Researcher: The target is the BspA family leucine-rich repeat surface protein from Olsenella sp. AM30-3LB, and the binder is an antibody Fv, with residues counted sequentially along each chain.
Target sequence: HFDTSQVTDMRWMFRGCESLTSLDVSSFDTSEVTDMDYMFYDCRSLTLLDVSHFDTSKVTSMRNMFYDCSSLNKITFGDKFVIN
Starting design, heavy chain (H:) and light chain (L:): VH: EVQLVESGGGLVQPGGSLRLSCAASGFSIEYRHIHWVRQAPGKGLEWVGWIFPVIGLTDYADSVKGRFTISADTSKNTAYLQMNSLRAEDTAVYYCARGDSGRLYWGQGTLVTVSS VL: DIQMTQSPSSLSASVGDRVTITCRASQDISDDLAWYQQKPGKAPKLLIYSADSLESGVPSRFSGSGSGTDFTLTISSLQPEDFATYYCQQNFDPPLTFGQGTKVEIK

This is the structural model for those sequences.
Amino acid sequence: HFDTSQVTDMRWMFRGCESLTSLDVSSFDTSEVTDMDYMFYDCRSLTLLDVSHFDTSKVTSMRNMFYDCSSLNKITFGDKFVIN
Amino acid sequence: EVQLVESGGGLVQPGGSLRLSCAASGFSIEYRHIHWVRQAPGKGLEWVGWIFPVIGLTDYADSVKGRFTISADTSKNTAYLQMNSLRAEDTAVYYCARGDSGRLYWGQGTLVTVSS
Amino acid sequence: DIQMTQSPSSLSASVGDRVTITCRASQDISDDLAWYQQKPGKAPKLLIYSADSLESGVPSRFSGSGSGTDFTLTISSLQPEDFATYYCQQNFDPPLTFGQGTKVEIK
């Protein structure tokens, strides 16, 4: 757990975490984030992801955010998850 | 068994439009990247673009950006490639493919011929 | 974009020969490299993924090696059904790019 309230860039944060089977990002504050490119790229073992608390209203780029998450079968989105 | 079946190819005039379908079976496309890759006659493979259907996120090769649109209908488990403003250099066999951990699993392809 | 360069563009070989095809990436792509076989009129078929992992159902005479920028596909003892065109493809960073292909022909 750490404070992300001032973070503007979350590019590549979990890129290549191929063995990760679960990930808890519930403590993340994304309200000031502008770039999420590659954030979960190649998380091959992740089956579920809860991003219901993510606010993407200021995010201008999500290139390859979920690319190659070949085990995903559920993503939970919140009402502030938008594609700009 | 995982299968992808492309359809909708044919002969079209330059400047014309055509929509290809990629029907998937044996898996749900909703949380998978579905790619389009093309191969001009006697040439190599060129990536066209992809879609991540659950949120409609797409990306395109520069050569087709602004002319081609990839979409998906998860209730029909089908992806689509809408091709507008077609040019002779778009003549190719078009494949769809499922991405899986650095692997592509391909359909059989459908031929698009752009000729006067 | 990451450029993939295959060598040779074509080769002639006899049944039983050992065949080696190389692929060079324009930048480090770790092990994010796949090899495909394509026969005339057919879709590409996956042989090797992650540079050296053999896809299920692919004969053990096919093997891959390499990491970084230099990769090799080897067919240890060429069979009649192996006469085809082979493509490498990087999956390290989009746009996905392919080598130009290597045609393996009967001698």
Everything discussed here, structures and binding effects alike, is computed; nothing has been measured. The first trial is H:Y31W, in CDR-H1. What does it do?

Modeller: It is predicted to impair binding greatly, so the starting design remains the baseline. There, H:Tyr31 packs on the target's Asn73, Lys74 and Ile75, and its side chain hydrogen-bonds to the backbone of Ile75. The model gives no trustworthy placement for H:Trp31. One plausible reason is that tryptophan is bulkier and lacks tyrosine's hydroxyl.

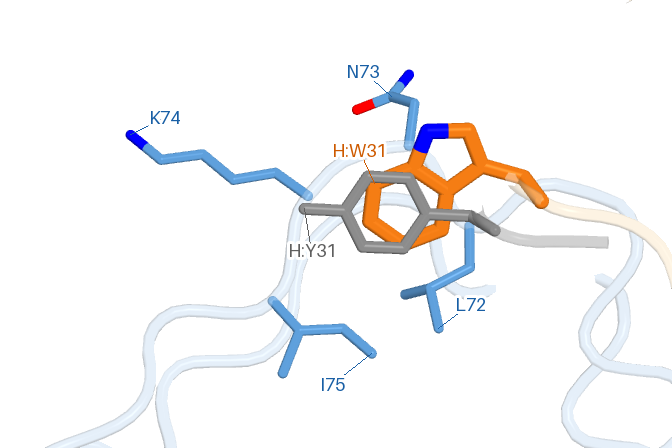
Close-up of H:Y31W near target residues Leu72, Asn73, Lys74 and Ile75, with the old side chain gray, the new one orange and the target blue. The close-ups each come from a single predicted structure, whose polar contacts are dashed; a bond that most other predictions lack is treated as absent in the text.

Researcher: The next trial combines H:V54A in CDR-H2, H:S101D in CDR-H3 and L:F92L in CDR-L3. Does the trio help?

Modeller: No, computed binding goes down, and the baseline stays. H:Val54 packs on target Phe77, which the smaller H:Ala54 hardly reaches. H:Asp101 keeps its partners, Arg44, Asp68 and Ser70, but puts a negative charge near the acidic Asp68. L:Leu92 keeps a backbone hydrogen bond to Tyr41 and loses the one to Arg15. Nearby, L:Asn91 gives up its contacts with Tyr67 and Asp68. Less hydrophobic contact and like charges could both contribute, but the trial can't separate the three mutations.

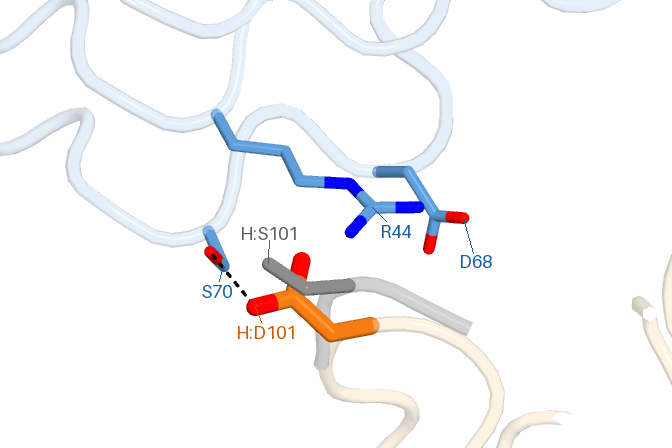
Close-up of H:S101D with target residues Arg44, Asp68 and Ser70.

Researcher: Now H:Y31L in CDR-H1, H:L57Y in CDR-H2 and L:D93Y in CDR-L3, all together. How does that fare?

Modeller: It comes out far behind in the prediction, and the baseline is unchanged. None of the three new side chains has a dependable modelled position, so the contacts can't say which one hurts. What they replace is clear: H:Tyr31 on the Asn73–Ile75 stretch, H:Leu57 packed on target Met62 and Ile83, and L:Asp93 hydrogen-bonded to target Tyr38. Leucine at H:31 can't make tyrosine's side-chain hydrogen bond, which may be part of the loss.

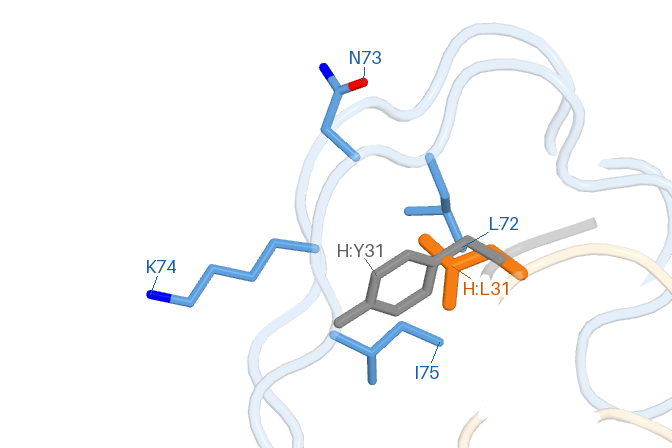
Close-up of H:Y31L near target residues Leu72, Asn73, Lys74 and Ile75.

Researcher: What about two neighbouring tyrosines in CDR-L3, L:F92Y with L:D93Y?

Modeller: The pair is predicted to diminish binding, so it isn't carried forward. L:Phe92 offers backbone hydrogen bonds to target Arg15 and Tyr41; L:Tyr92 packs on Arg15 instead, with neither bond kept. L:Tyr93 swaps the aspartate's hydrogen bond to Tyr38 for packing on Trp12 and Tyr38. The added aromatic contact apparently doesn't make up for the lost polar ones, though the two mutations can't be judged apart.

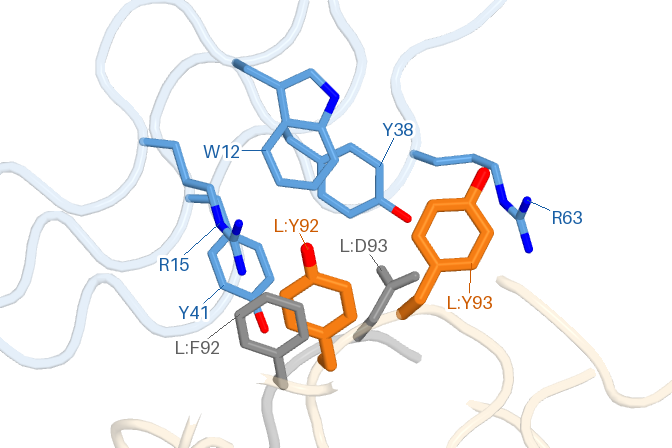
Close-up of L:F92Y and L:D93Y with target residues Trp12, Arg15, Tyr38, Tyr41 and Arg63.

Researcher: Next come H:H33R in CDR-H1 and H:S101D in CDR-H3. Is a new charge in each loop useful?

Modeller: Computed binding goes down sharply, and the baseline holds. H:His33 packs on target Tyr67, while H:Ser101 sits by Arg44, Asp68 and Ser70. Neither replacement is placed reliably, so the contacts don't explain the result. A long, charged arginine may simply be hard to fit where histidine was, but that is a guess.

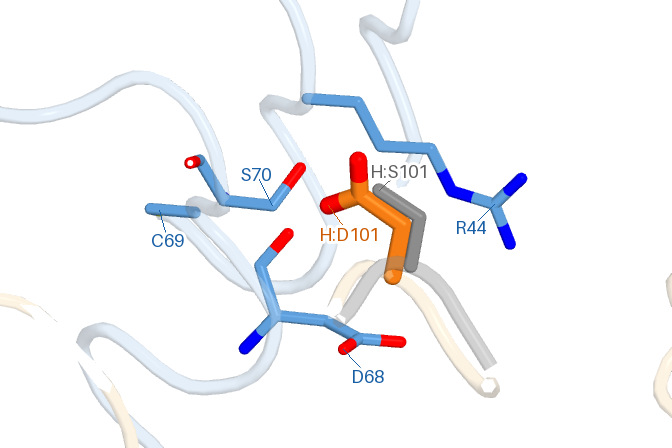
Close-up of H:S101D, laid onto the earlier design's pose, with target residues Arg44, Asp68, Cys69 and Ser70.

Researcher: Then H:R32N in CDR-H1 with H:I55T in CDR-H2. Both side chains get smaller. What happens?

Modeller: The pair is predicted to impair binding, and the baseline stays put. H:Arg32 reaches the backbone of target Ser70 and Leu72 with side-chain hydrogen bonds; H:Asn32 holds no lasting contact. H:Ile55 packs on Phe66, Phe77, Phe81 and Ile83, and H:Thr55 keeps only the first two. A shorter, more polar side chain likely suits that greasy patch less well, but the arginine's loss may matter as much.

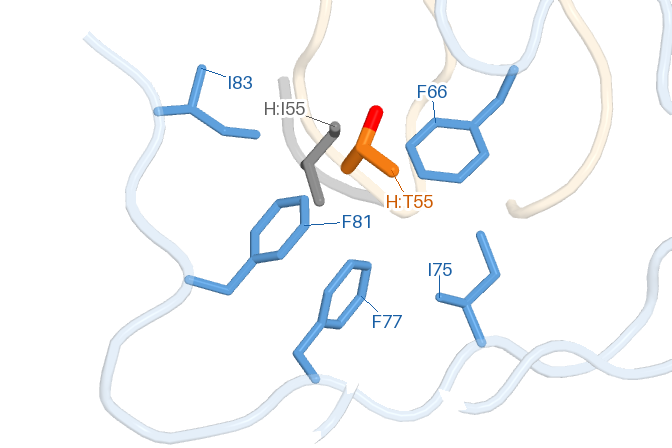
Close-up of H:I55T with target residues Phe66, Ile75, Phe77, Phe81 and Ile83.

Researcher: Another CDR-H1 and CDR-H3 pair: H:H33N and H:D100K. Any better?

Modeller: Yes, this one is predicted to improve binding and becomes the baseline. H:Asn33 still packs on Tyr67, and its side chain adds a hydrogen bond to the backbone of Asp68. H:Asp100 gives up a hydrogen bond to Ser70, and H:Lys100 only grazes Asp68 and Ser70. Elsewhere, L:Asp93 forms a salt bridge with Arg15. Replacing an acid close to Asp68 may help, but the pair shares the credit.

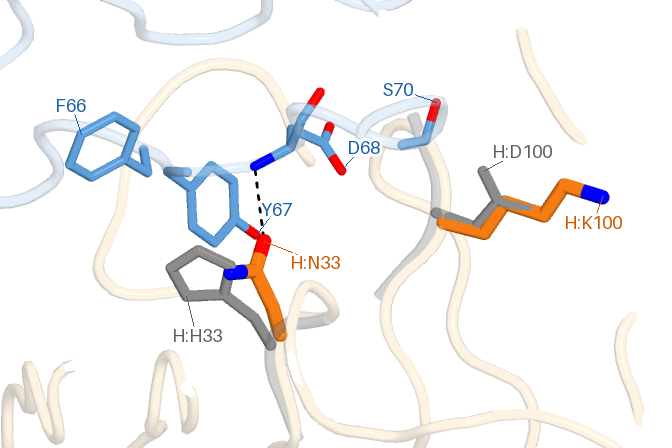
Close-up of H:H33N and H:D100K with target residues Phe66, Tyr67, Asp68 and Ser70.

Researcher: On that baseline, try H:Y31H in CDR-H1 with L:N91E and L:F92L in CDR-L3. Can histidine stand in for the tyrosine?

Modeller: The trio is predicted to diminish binding greatly, so it is dropped. H:His31 still packs on Leu72, Asn73, Lys74 and Ile75, but its side-chain hydrogen bond moves from the backbone of Ile75 to that of Asn73. L:Asn91 has only a marginal contact with Tyr41, and L:Glu91 has none that lasts. L:Leu92 again loses the backbone bond to Arg15. These changes look modest beside so large a drop, so the contacts don't fully explain it.

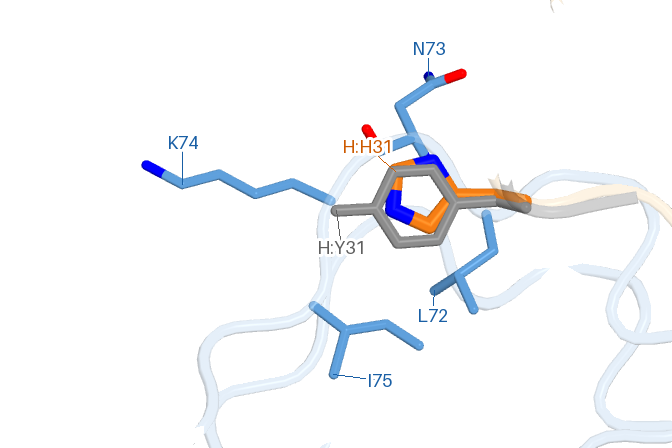
Close-up of H:Y31H with target residues Leu72, Asn73, Lys74 and Ile75.

Researcher: What of H:I55L in CDR-H2 with H:S101T and H:G102F in CDR-H3?

Modeller: Computed binding is about level, and the baseline is kept. H:Leu55 packs on the same four residues as isoleucine, Phe66, Phe77, Phe81 and Ile83, and H:Thr101 repeats the serine's contacts. H:Phe102 keeps glycine's backbone hydrogen bond to Asp68 and adds packing on Asp42, Arg44 and Asp68. Meanwhile L:Asp32 loses its salt bridge with Arg44, which may offset that gain.

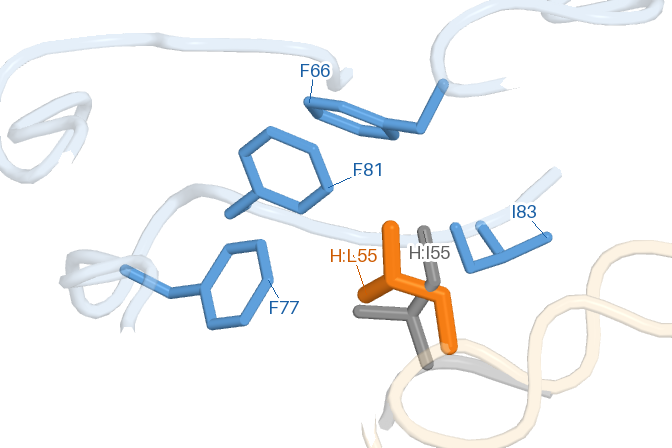
Close-up of H:I55L with target residues Phe66, Phe77, Phe81 and Ile83.

Researcher: H:S101D returns, now with L:P94K in CDR-L3. Does the new baseline change the answer?

Modeller: This trial comes out behind in the prediction, and the baseline remains. H:Asp101 does gain a salt bridge with Arg44, yet it again sits near the like-charged Asp68, which may cancel the benefit. L:Pro94 packs on Tyr41, Asn64 and Tyr67; L:Lys94 keeps the Tyr67 packing and hydrogen-bonds to Tyr41, but leaves Asn64. Either mutation could be responsible.

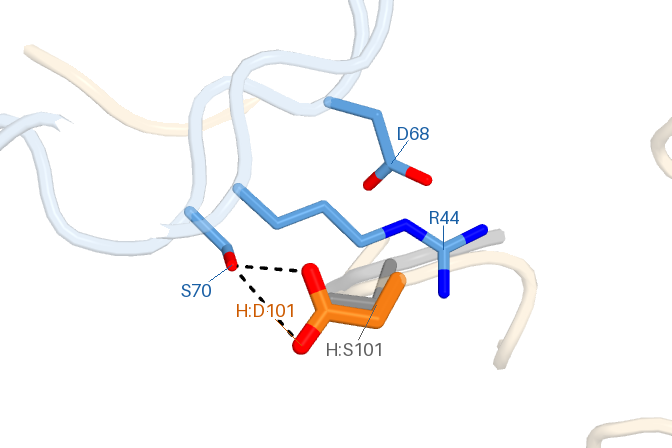
Close-up of H:S101D with target residues Arg44, Asp68 and Ser70.

Researcher: Two phenylalanines become tyrosines: H:F52Y in CDR-H2 and L:F92Y in CDR-L3. What is the effect of an extra hydroxyl on each?

Modeller: Computed binding goes down, and neither mutation is carried forward. H:Tyr52 packs on Phe66 and Ile75 just as phenylalanine does. L:Tyr92 keeps its backbone hydrogen bond to Arg15 but loses the one to Tyr41. H:Val54 also comes away from Phe77. The added polarity may fit poorly in one or both places; the pair doesn't show which.

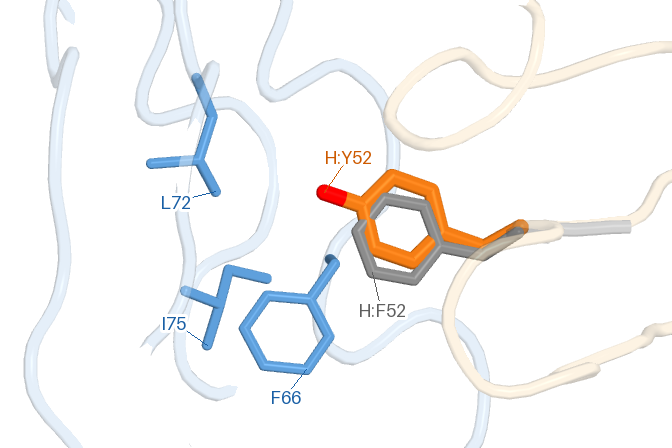
Close-up of H:F52Y with target residues Phe66, Leu72 and Ile75.

Researcher: A single mutation now, L:L96W at the end of CDR-L3. Does a large aromatic help there?

Modeller: It is predicted to impair binding, so L:Leu96 stays. The contacts alone would suggest the opposite: leucine only grazes Tyr67, whereas L:Trp96 packs on it and hydrogen-bonds to it. They don't explain the loss. The extra bulk may cost more than the contact returns.

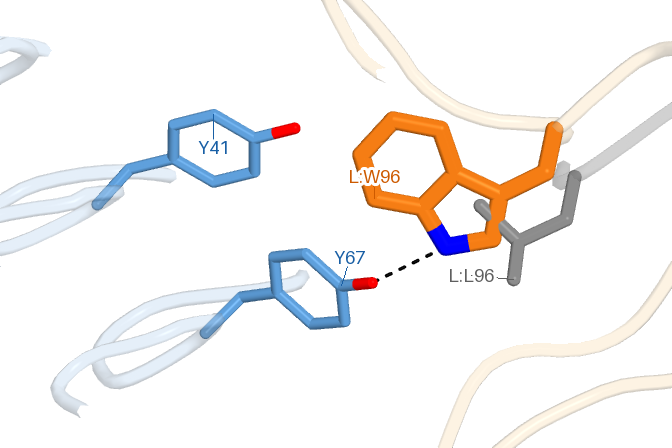
Close-up of L:L96W with target residues Tyr41 and Tyr67.

Researcher: And bigger hydrophobics in CDR-H2, H:V54I with H:L57W?

Modeller: They are predicted to impair binding greatly, leaving the baseline as it was. H:Trp57 extends leucine's packing on Met62 to Met65, Phe66 and Ile83. Against that, H:Ile54 loses valine's contact with Phe77, H:Trp50 lets go of Asn64, and H:Ile55 leaves Phe81. Perhaps the added size crowds the neighbours, though the pair can't show which mutation does it.

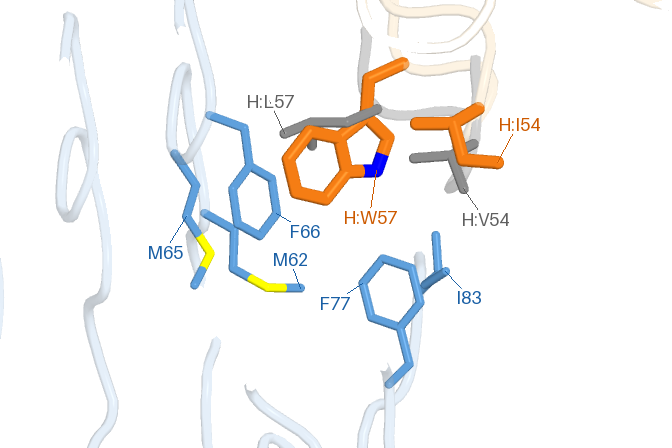
Close-up of H:V54I and H:L57W with target residues Met62, Met65, Phe66, Phe77 and Ile83.

Researcher: Consider H:G99L on its own, in CDR-H3. Glycine has no side chain to offer, so what does leucine add?

Modeller: It is predicted to boost binding, and it joins the baseline. H:Gly99 has no lasting contact with the target, while H:Leu99 packs on Tyr67 and Asp68. The new hydrophobic contact with the tyrosine is the likely reason. It outweighs, in the prediction, the loss of H:Trp50's hydrogen bond to Asn64.

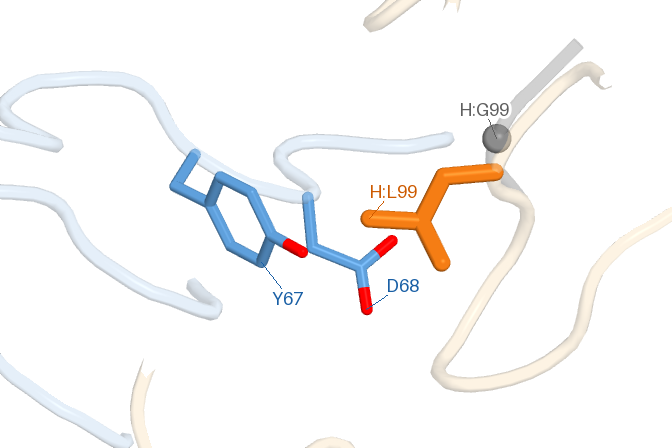
Close-up of H:G99L with target residues Tyr67 and Asp68.

Researcher: Next, H:N33E in CDR-H1 with H:L57A and H:D59P in CDR-H2. What do the three do together?

Modeller: They come out far behind in the prediction, and the baseline stands. H:Glu33 keeps asparagine's packing on Tyr67 and its hydrogen bond to the backbone of Asp68, but brings a negative charge close to that aspartate. H:Leu57 and H:Asp59 make only slight contact with Met62, Met65 and Arg63, and their replacements make none that lasts. Charge repulsion is a reasonable suspect, not an isolated cause.

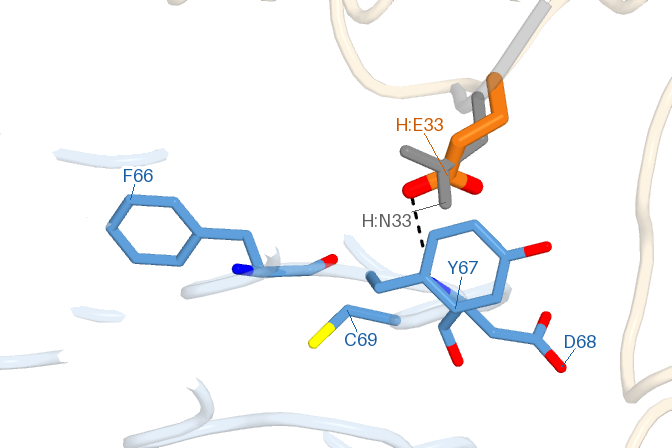
Close-up of H:N33E with target residues Phe66, Tyr67, Asp68 and Cys69.

Researcher: Now H:H35G in CDR-H1, H:K100Q in CDR-H3 and L:L96V in CDR-L3. What is the outcome?

Modeller: Computed binding goes up, and all three mutations enter the baseline. Their own contacts don't explain it: H:His35 packs on Tyr67 and H:Gly35 touches nothing steadily, while H:Gln100 and L:Val96 graze the same residues as before. The gains are nearby, where H:Leu57 packs on Met62 and H:Asp59 packs on Arg63 and hydrogen-bonds to Asn64. No single mutation can take the credit.

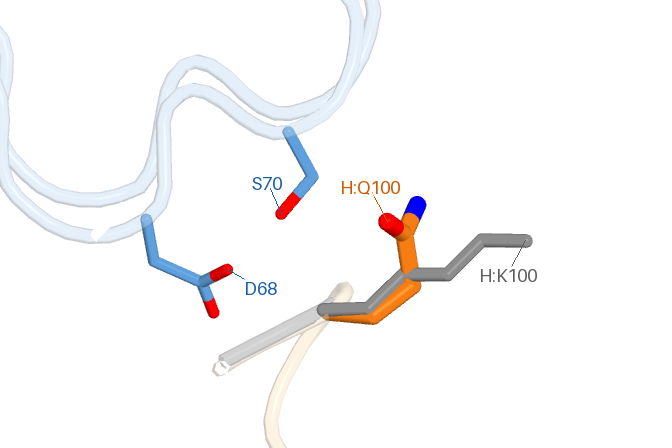
Close-up of H:K100Q with target residues Asp68 and Ser70.

Researcher: Which design is the overall best, and how does it compare with the start?

Modeller: It is this last baseline, carrying H:H33N, H:H35G, H:G99L, H:D100Q and L:L96V, and it is predicted to improve binding greatly over the start.
Final design: VH: EVQLVESGGGLVQPGGSLRLSCAASGFSIEYRNIGWVRQAPGKGLEWVGWIFPVIGLTDYADSVKGRFTISADTSKNTAYLQMNSLRAEDTAVYYCARLQSGRLYWGQGTLVTVSS VL: DIQMTQSPSSLSASVGDRVTITCRASQDISDDLAWYQQKPGKAPKLLIYSADSLESGVPSRFSGSGSGTDFTLTISSLQPEDFATYYCQQNFDPPVTFGQGTKVEIK

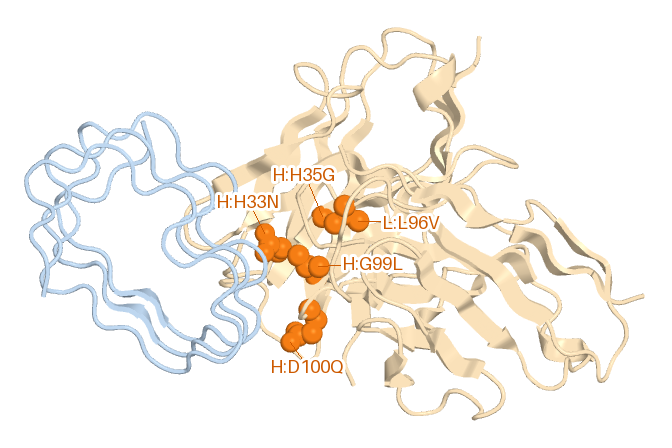
The whole final complex, with the target pale blue, the binder pale orange and the side chains that differ from the start shown as orange spheres.

Researcher: So what does this target want from a binder?

Modeller: The predictions favor tyrosine at H:31, against Leu72 to Ile75. Tryptophan alone fares far worse there, and leucine and histidine do so in combinations. They favor hydrophobic side chains of moderate size at H:52, H:54, H:55 and H:57, facing Met62, Phe66, Ile75, Phe77 and Ile83. Leucine at H:55 looks tolerable; larger, smaller or more polar choices in this group sit in losing combinations.

Around Tyr67 and Asp68, leucine at H:99 has the clearest support, because it was tried alone. A small polar asparagine at H:33 looks favorable, while arginine and glutamate there appear only in poor combinations. Serine suits H:101, with threonine apparently tolerated. Aspartate there loses in all three of its combinations, so extra acids near Asp68 are best avoided. Acids are better placed by the arginines, as with L:Asp32 at Arg44 and L:Asp93 at Arg15.

In CDR-L3, the predictions favor keeping L:Phe92 and L:Asp93, though their replacements were never tested alone. At L:96, a small hydrophobic is the safer choice, since tryptophan by itself is predicted to hurt despite making more contact.